# Mutating a minibinder against a bacterial YdhG-like protein

The target was a bacterial YdhG-like domain-containing protein, possibly a single domain of it.

Target sequence: MNAKPTDIDGYLSAVPDDARATLEKLRRTIKAVAPGAVESVSYGVPTFKYQGRPLIYIGAAKNHCAIYGMNVGAYQDELAAYDTAKGTIRFPPNEPPPKALVKKLVSDRLAEIDAAATGRKRKKPDPGTPVRRRPPGEGESVRATRAEGGMDAGAST

Starting binder sequence: HEEEEEEEEFERLLDQFMGILGDLESFSRESLYNLLRAMIEVYRRAGEREEAEKLEKILEIVKSGNYTEEEQERMLQEAKEILQRVRERRRQ

Modelled complex:
Amino acid sequence: MNAKPTDIDGYLSAVPDDARATLEKLRRTIKAVAPGAVESVSYGVPTFKYQGRPLIYIGAAKNHCAIYGMNVGAYQDELAAYDTAKGTIRFPPNEPPPKALVKKLVSDRLAEIDAAATGRKRKKPDPGTPVRRRPPGEGESVRATRAEGGMDAGAST
Amino acid sequence: HEEEEEEEEFERLLDQFMGILGDLESFSRESLYNLLRAMIEVYRRAGEREEAEKLEKILEIVKSGNYTEEEQERMLQEAKEILQRVRERRRQ
């Protein structure tokens, strides 16, 4: 029984050099966009999870590399030049998708996962309603320590 | 709609399984076991109980480790047919 890769480093050591170089580039891009993602190997392919949910899968087959588990229908224009099936982007090892497209795929999936984690889905911003600006890092001061009213009996049916 | 998000997630998982299954012709026993387990769980959540039960029968054979290479090919073909039936139903 040969040792199966249990992490991405082991997986990458076993793939051809051109696929390895490309998958390493993809790995770096994914980690840069999603520093909170955890890498592993699932179903025999490199796997990235964010907050316990699947983020993206990448891998090498005999004659191509692939990205699995993406909503490729949402990117029809950007993916028009690639060999796509439902959920899968297949490409020659020496012609990966552009880095900017990979960043977009990962960022959009992160936003989906974050929305689901709040338990309250923001579907889309209303098209005609601008969201007021929120400076980064400014939500940490909390002033709301004054609760109104002691006993609230009213919200129950 | 939350129902649309759950349906999108199910379709993503189905597409993931189809893509991986199509690219990895030869599976180790452990990889095949883990893939089948994931498929069963996804199908049960989606209400595909009959198809999940068919996958469970295949999983039992894989767990036993008692099968020939020909039997493995049949099991892989059966798994592909199950995925295709679910896809056909959802297209209709």

All structures and outcomes here are computed predictions, and none was measured experimentally.

## Round 1: Gly19→Tyr

Gly19, in the binder's first helix, only grazed the target's Tyr68, Thr88 and Arg90. Relative to the starting sequence, Gly19→Tyr was predicted to bind worse, and was dropped. The variant could not be placed reliably, but the helix may have lain too close to the target here to admit a ring.

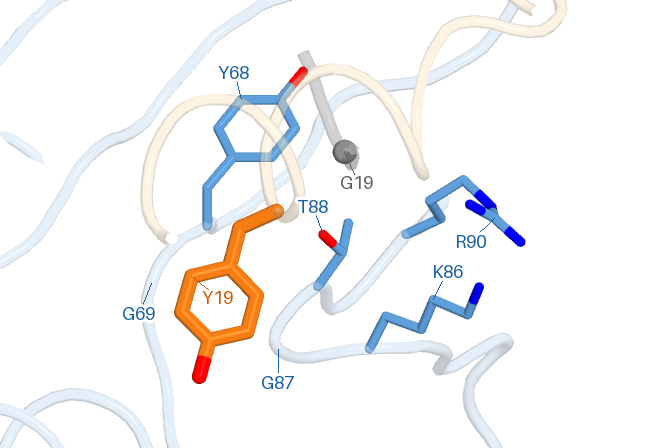
Gly19→Tyr near target Tyr68, Thr88 and Arg90, with the old side chain gray, the new one orange and target residues blue. Here and below, any dashes link polar atoms that lie close in one sampled model; the text counts only contacts that most of the models share.

## Round 2: Asp23→Ile/Glu30→Arg

The binder's Asp23 lay against target Ala61, hydrogen-bonded to His64 and Tyr68, and formed a salt bridge with Arg90. Its Glu30, in the second helix, paired with target Lys4. The variant's modelled hold was looser than that of the parent sequence, which stayed. No dependable pose emerged. Isoleucine cannot make aspartate's polar bonds, and arginine could repel Lys4, so either mutation might have been responsible.

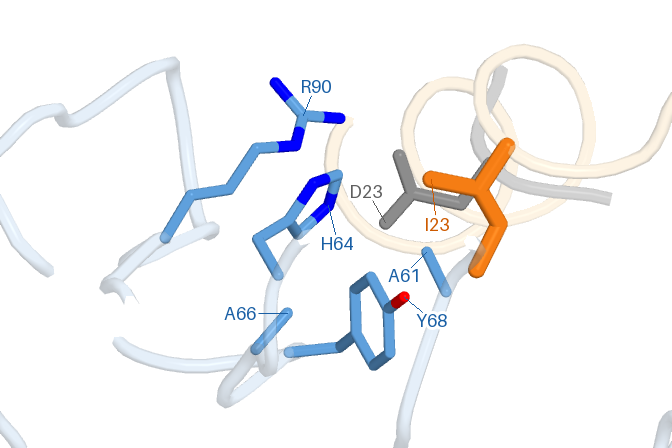
Asp23→Ile, overlaid on the earlier pose, with target Ala61, His64, Tyr68 and Arg90.

## Round 3: Ser28→Ala/Glu30→Leu

The binder's loop residue Ser28 touched target Lys4, as did its salt-bridge partner Glu30. Ser28→Ala/Glu30→Leu left the predicted grip looser, and was discarded. The binding position was uncertain, though removing both polar groups plausibly left the lysine's charge poorly accommodated.

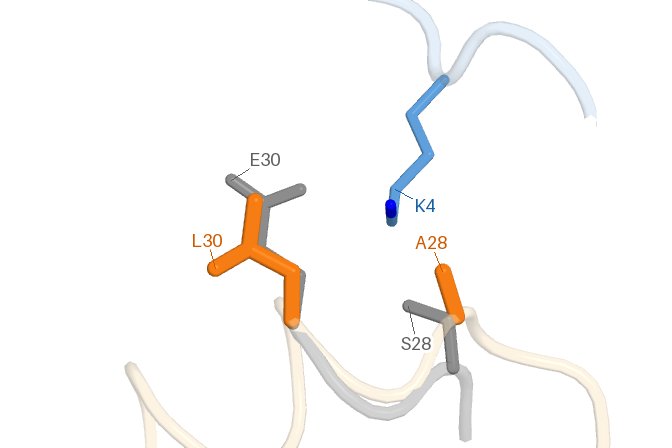
Ser28→Ala/Glu30→Leu, overlaid on the earlier pose, with target Lys4.

## Round 4: Gly19→Tyr/Ala38→Glu

Binder Gly19 skimmed target Tyr68, Thr88 and Arg90, while Ala38, in the second helix, rested on the target's Tyr43 loop. Swapping in both mutations gave a weaker predicted binder, with no trustworthy pose, and neither was kept. Since Tyr19 had already fared worse alone, this said little about Glu38.

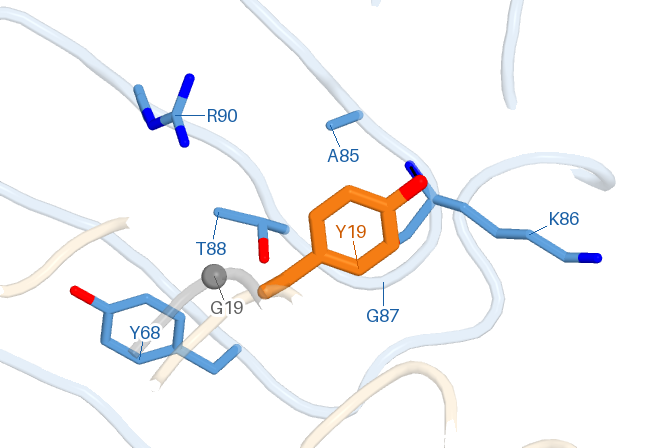
Gly19→Tyr with target Tyr68, Lys86, Thr88 and Arg90.

## Round 5: Glu5→Leu/Gly19→Phe

Near the start of the binder, Glu5 brushed target Lys121, and Gly19 still lay lightly against target Tyr68, Thr88 and Arg90. The change seemed to hurt predicted binding, so the parent sequence stood. Again the placement was unreliable. Every aromatic tried at position 19 had now fared worse, suggesting crowding, although Leu5 may have contributed.

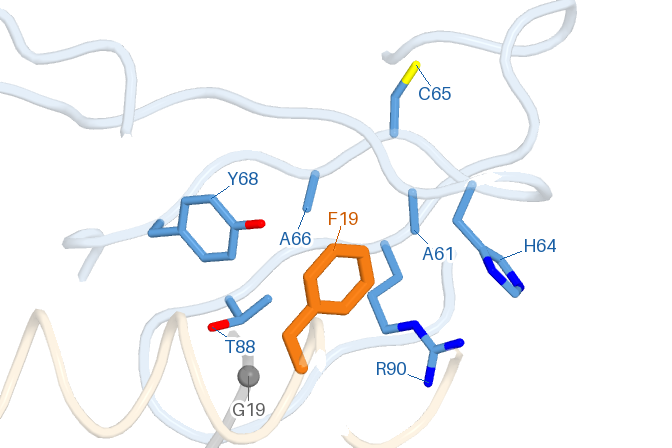
Gly19→Phe with target His64, Tyr68, Thr88 and Arg90.

## Round 6: Arg12→Lys/Ala38→Phe

The binder's Arg12 hydrogen-bonded to the backbone of target Gly69 and formed a salt bridge with Glu112, while lying against the like-charged Arg109. Binder Ala38 touched target Tyr43. Relative to the parent sequence, this variant probably bound worse in the model, and was set aside without a credible pose. Lysine keeps the charge but may not bridge both partners as arginine's broad guanidinium can; alternatively, Phe38 may have been too large.

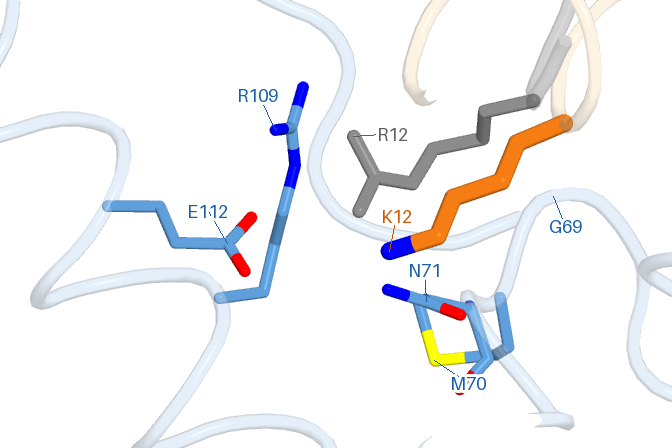
Arg12→Lys, overlaid on the earlier pose, with target Gly69, Arg109 and Glu112.

## Round 7: Gln16→Ile

Gln16, midway along the binder's first helix, hydrogen-bonded to target Tyr57 and touched Gly69. Judged against the parent sequence, the variant's predicted hold was far firmer, and Ile16 was carried forward.

Isoleucine gave up the hydrogen bond but nestled against target Tyr57, Tyr68 and Gly69. The pose shifted, bringing binder Glu5 onto target Ala116, Asp15 into a salt bridge with Lys86, and the Gly19 backbone into a hydrogen bond with Arg90. Burying a hydrophobic side chain against these tyrosines was evidently worth more than the amide's bond.

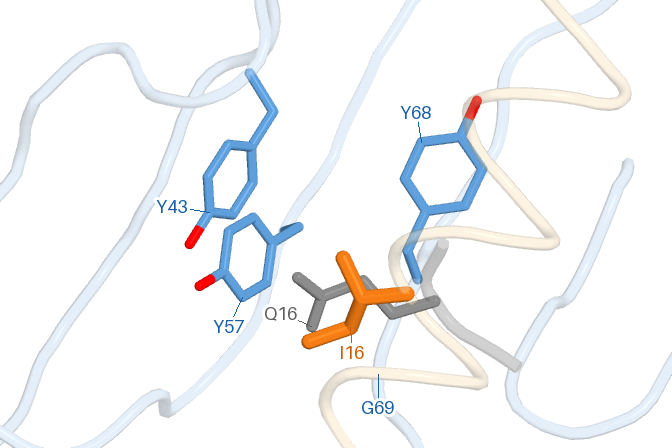
Gln16→Ile with target Tyr43, Tyr57, Tyr68 and Gly69.

## Round 8: Ser31→Val/Asn34→Glu

Neither Ser31 nor Asn34, in the binder's second helix, had a persistent target contact. Ser31→Val/Asn34→Glu left the modelled hold tighter, and both joined the parent sequence. In an adjusted pose, Val31 sat on target Gly44 and Glu34 paired with Lys4. Valine suits the exposed backbone of a glycine and glutamate complements lysine, so either or both could explain the gain.

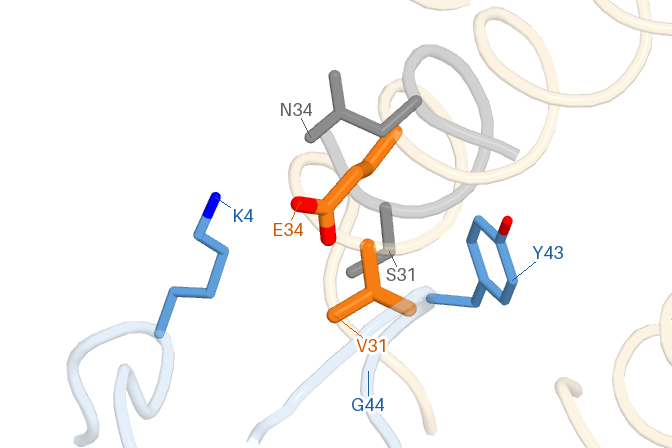
Ser31→Val/Asn34→Glu with target Lys4, Tyr43 and Gly44.

## Round 9: Arg12→His/Leu35→Ala

Binder Arg12 linked target Gly69 and Glu112 beside Arg109, and Leu35 leaned on target Tyr43. Swapping in these mutations produced a much weaker predicted binder, which was dropped. As the pose moved, His12 kept the Gly69 hydrogen bond and touched Pro54 and Arg109, but lost the Glu112 salt bridge. Ala35 no longer reached the target. Both lost charge pairing and lost hydrophobic cover probably mattered, in unknown proportions.

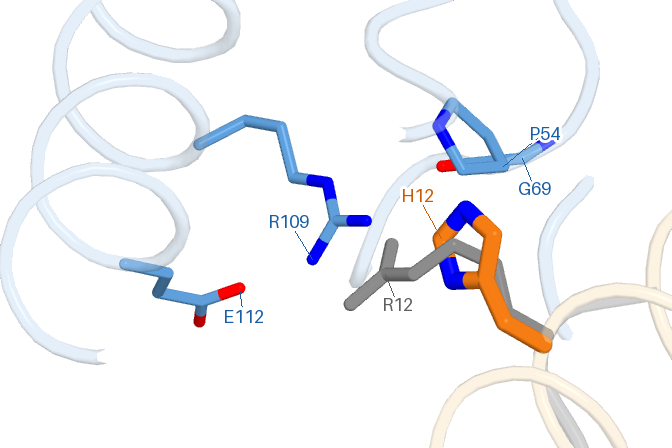
Arg12→His with target Pro54, Gly69, Arg109 and Glu112.

## Round 10: Glu9→Ile/Glu30→Asp

The binder's Glu9 formed a salt bridge with target Arg109, while Glu30 now only brushed target Lys4. The change seemed to do little to predicted binding, and was not adopted. Ile9 settled against target Arg53 and Pro54, and Asp30 touched Lys4. In the shifted pose, binder Glu8 took over the bridge to Arg109, which may have masked the loss of Glu9.

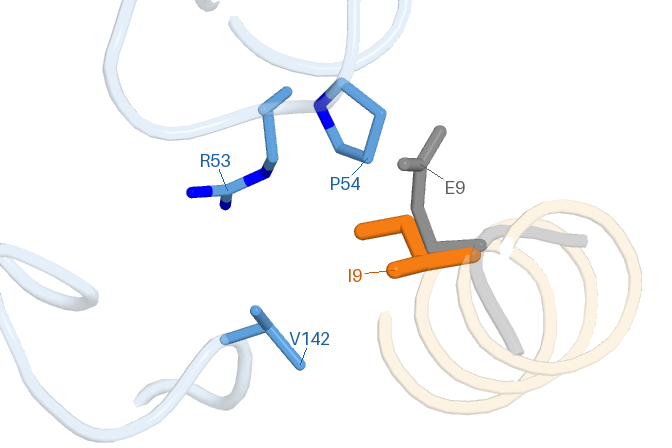
Glu9→Ile with target Arg53 and Pro54, the old binder overlaid on the new pose.

## Round 11: His1→Ser/Ala38→Asp

Binder His1 had no lasting target contact, and Ala38 rested on target Tyr43. Relative to the parent sequence, the pair was predicted to bind better, and both were kept.

Ser1 stayed clear of the target, whereas Asp38 retained the Tyr43 contact and added a hydrogen bond. With the pose shifting, binder Arg12 closed onto target Gly69, Asp15 onto Gly87, and Glu25 paired with Lys62. A short carboxylate beside the tyrosine was the likelier source of the gain, though it was never tested alone.

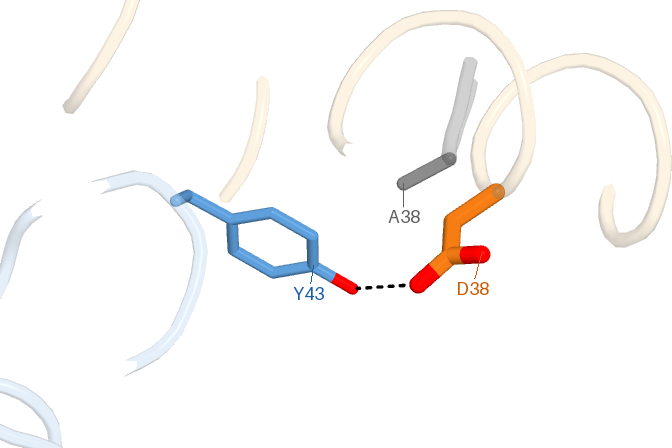
Ala38→Asp with target Tyr43.

## Round 12: Arg12→Pro

Arg12 still tied the binder's first helix to target Gly69, Arg109 and Glu112. The proline variant's computed hold was far looser than that of the parent sequence, so arginine stayed. Pro12 made no stable contact, and the displaced binder also lost its Glu5 contact with target Ala116 and its Glu25 bridge to Lys62. Proline removed arginine's bonds and probably distorted the helix too.

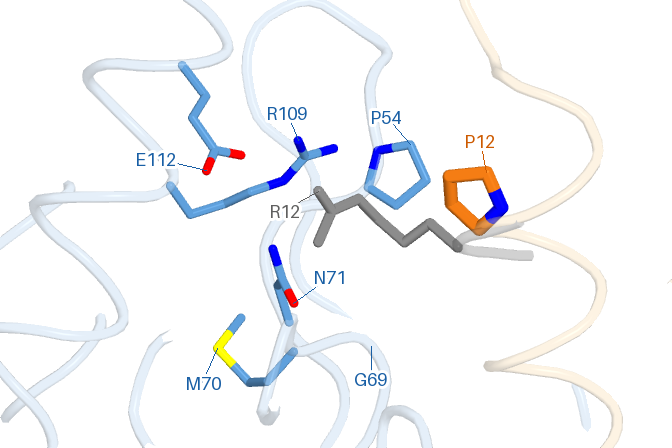
Arg12→Pro with target Gly69, Arg109 and Glu112.

## Round 13: Glu30→Trp/Glu34→Phe

Binder Glu30 touched target Lys4. Glu34 formed a salt bridge with that lysine, lay against Ser42 and Tyr43, and hydrogen-bonded to the Tyr43 backbone. Glu30→Trp/Glu34→Phe left the predicted hold looser, and was discarded.

Trp30 reached target Pro5 and Gly44, while Phe34 touched only Lys4. The binder shifted, gaining contacts such as Glu11 with target Lys86 but losing others, including Ile20 with Tyr43. The rings apparently could not make up for Glu34's polar bonds.

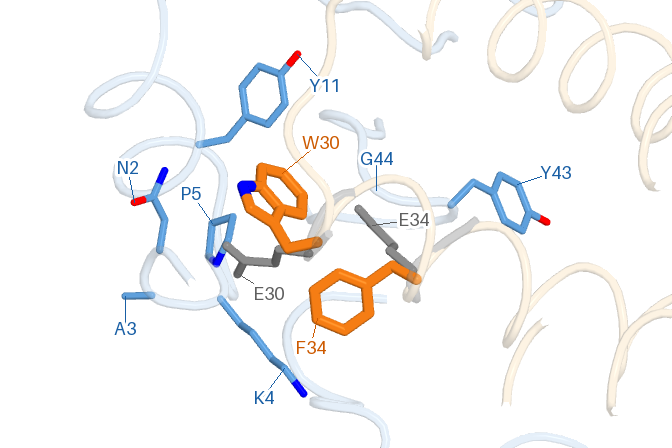
Glu30→Trp/Glu34→Phe with target Lys4, Pro5, Tyr43 and Gly44, the old binder overlaid on the new pose.

## Round 14: Gly22→Glu/Leu24→Phe

Gly22, late in the binder's first helix, grazed target Arg90, and Leu24, in the following loop, scarcely reached target Tyr43 and Ala60. Swapping in Gly22→Glu/Leu24→Phe gave a stronger predicted binder, which became the parent sequence.

Glu22 formed a salt bridge with Arg90, and Phe24 covered target Val45, Ala60 and Ala61, whose small nonpolar side chains presumably left room for a ring. These gains seemingly outweighed a shift that separated binder Ile20 from Val45 and Glu25 from Lys62.

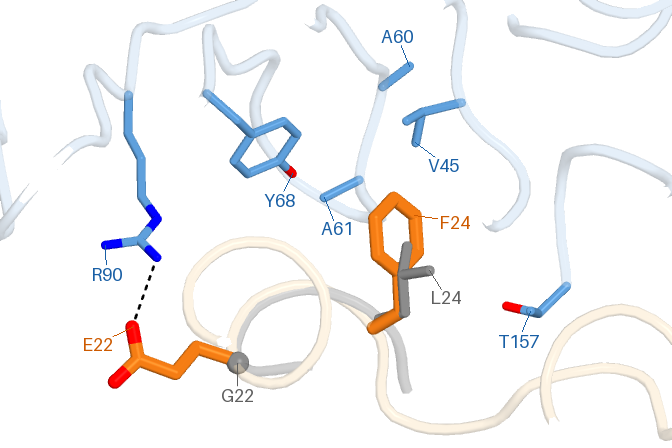
Gly22→Glu/Leu24→Phe with target Val45, Ala60, Ala61 and Arg90, the old binder overlaid on the new pose.

## Round 15: Leu13→Met/Asp15→Asn

Binder Leu13 touched target Pro54, while Asp15 lay along target Lys86 and Gly87, pairing with the lysine. The change seemed to leave predicted binding about where it was, and was not kept. Met13 preserved the Pro54 contact, and Asn15 stayed on the loop without the salt bridge. The altered pose also put binder Arg91 near the like-charged Lys86. The bridge may have been too exposed to contribute much.

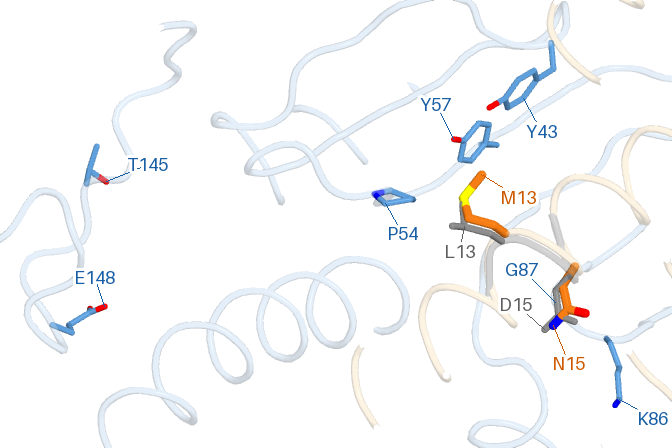
Leu13→Met/Asp15→Asn with target Pro54, Lys86 and Gly87.

## Round 16: Phe24→Leu/Phe27→Met

In the binder's loop, Phe24 covered target Val45, Ala60 and Ala61, and Phe27 just brushed target Tyr43. Relative to the parent sequence, this variant was expected to bind worse, so both phenylalanines stayed.

Leu24 lost steady contact, and Met27 moved onto Ala60 and Ala61 instead. The first helix resettled, with binder Leu13 gaining target Tyr43 and Ile20 trading it for Val45, while Arg12 and Asp15 lay less closely against the target. This supported a role for the ring at 24, without excluding one for Phe27.

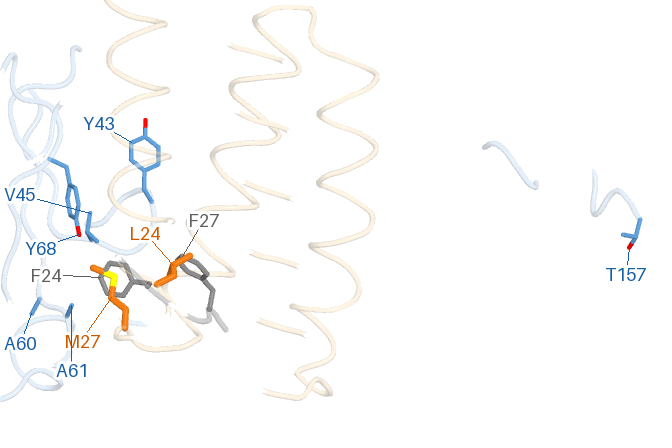
Phe24→Leu/Phe27→Met with target Tyr43, Val45, Ala60 and Ala61.

## Round 17: Asp15→Asn/Phe17→Trp

Binder Asp15 paired with target Lys86 and touched Gly87, and Phe17 lay against target Tyr43. The variant's predicted hold was neither appreciably firmer nor looser, and the parent sequence was retained. Asn15 touched only Lys86, which binder Arg91 again approached as the pose moved. Trp17 kept the Tyr43 contact and added a hydrogen bond. These effects may have cancelled, or both been small.

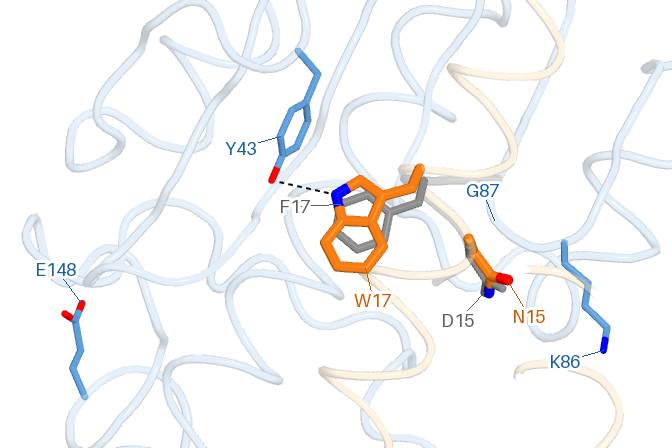
Asp15→Asn/Phe17→Trp with target Tyr43, Lys86 and Gly87.

## The final design

The best design came from round 14 and carried His1→Ser/Gln16→Ile/Gly22→Glu/Leu24→Phe/Ser31→Val/Asn34→Glu/Ala38→Asp. It was predicted to bind far better than the starting sequence, with a confidently modelled interface.

Final binder sequence: SEEEEEEEEFERLLDIFMGILEDFESFSREVLYELLRDMIEVYRRAGEREEAEKLEKILEIVKSGNYTEEEQERMLQEAKEILQRVRERRRQ

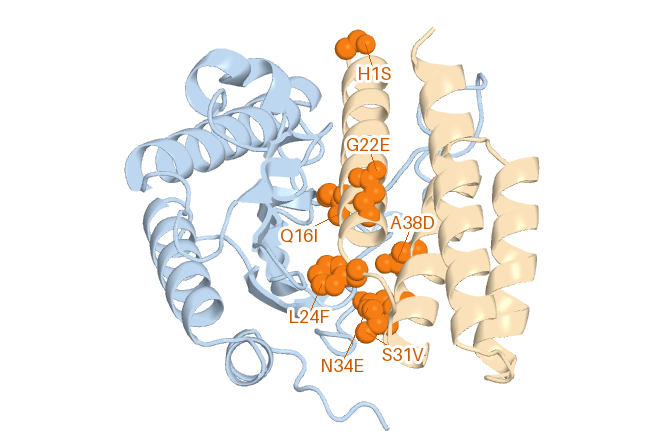
The final complex, with the target pale blue, the binder pale orange and side chains that differ from the start as orange spheres.

## What this target wants from a binder

The predictions favored a hydrophobic center. Binder Ile16, the clearest single gain, ended up against target Pro54, Tyr57, Tyr68 and Gly69. Binder Phe17, Ile20, Val31 and Leu35 surrounded target Tyr43, and an aromatic at binder position 24 suited the target's Val45, Ala60 and Ala61.

Around that center, they favored well-placed charges: binder Arg12 for target Gly69 and Glu112, Glu22 and Asp23 for Arg90, and Glu34 and Asp38 for hydrogen bonds to the Tyr43 backbone and residue, respectively. Most of these assignments rested on paired mutations. Binder positions 9, 13, 15 and 17 appeared more forgiving, although another acid took over at target Arg109 when Glu9 went.

The predictions argued against aromatics at binder position 19 and against replacing Arg12, especially with proline. Variants that shortened Leu35, reverted Phe24, or exchanged Asp23, Glu34 or the Ser28/Glu30 pair for nonpolar residues also fared worse, so added hydrophobic surface was best placed where it cost no important polar bond.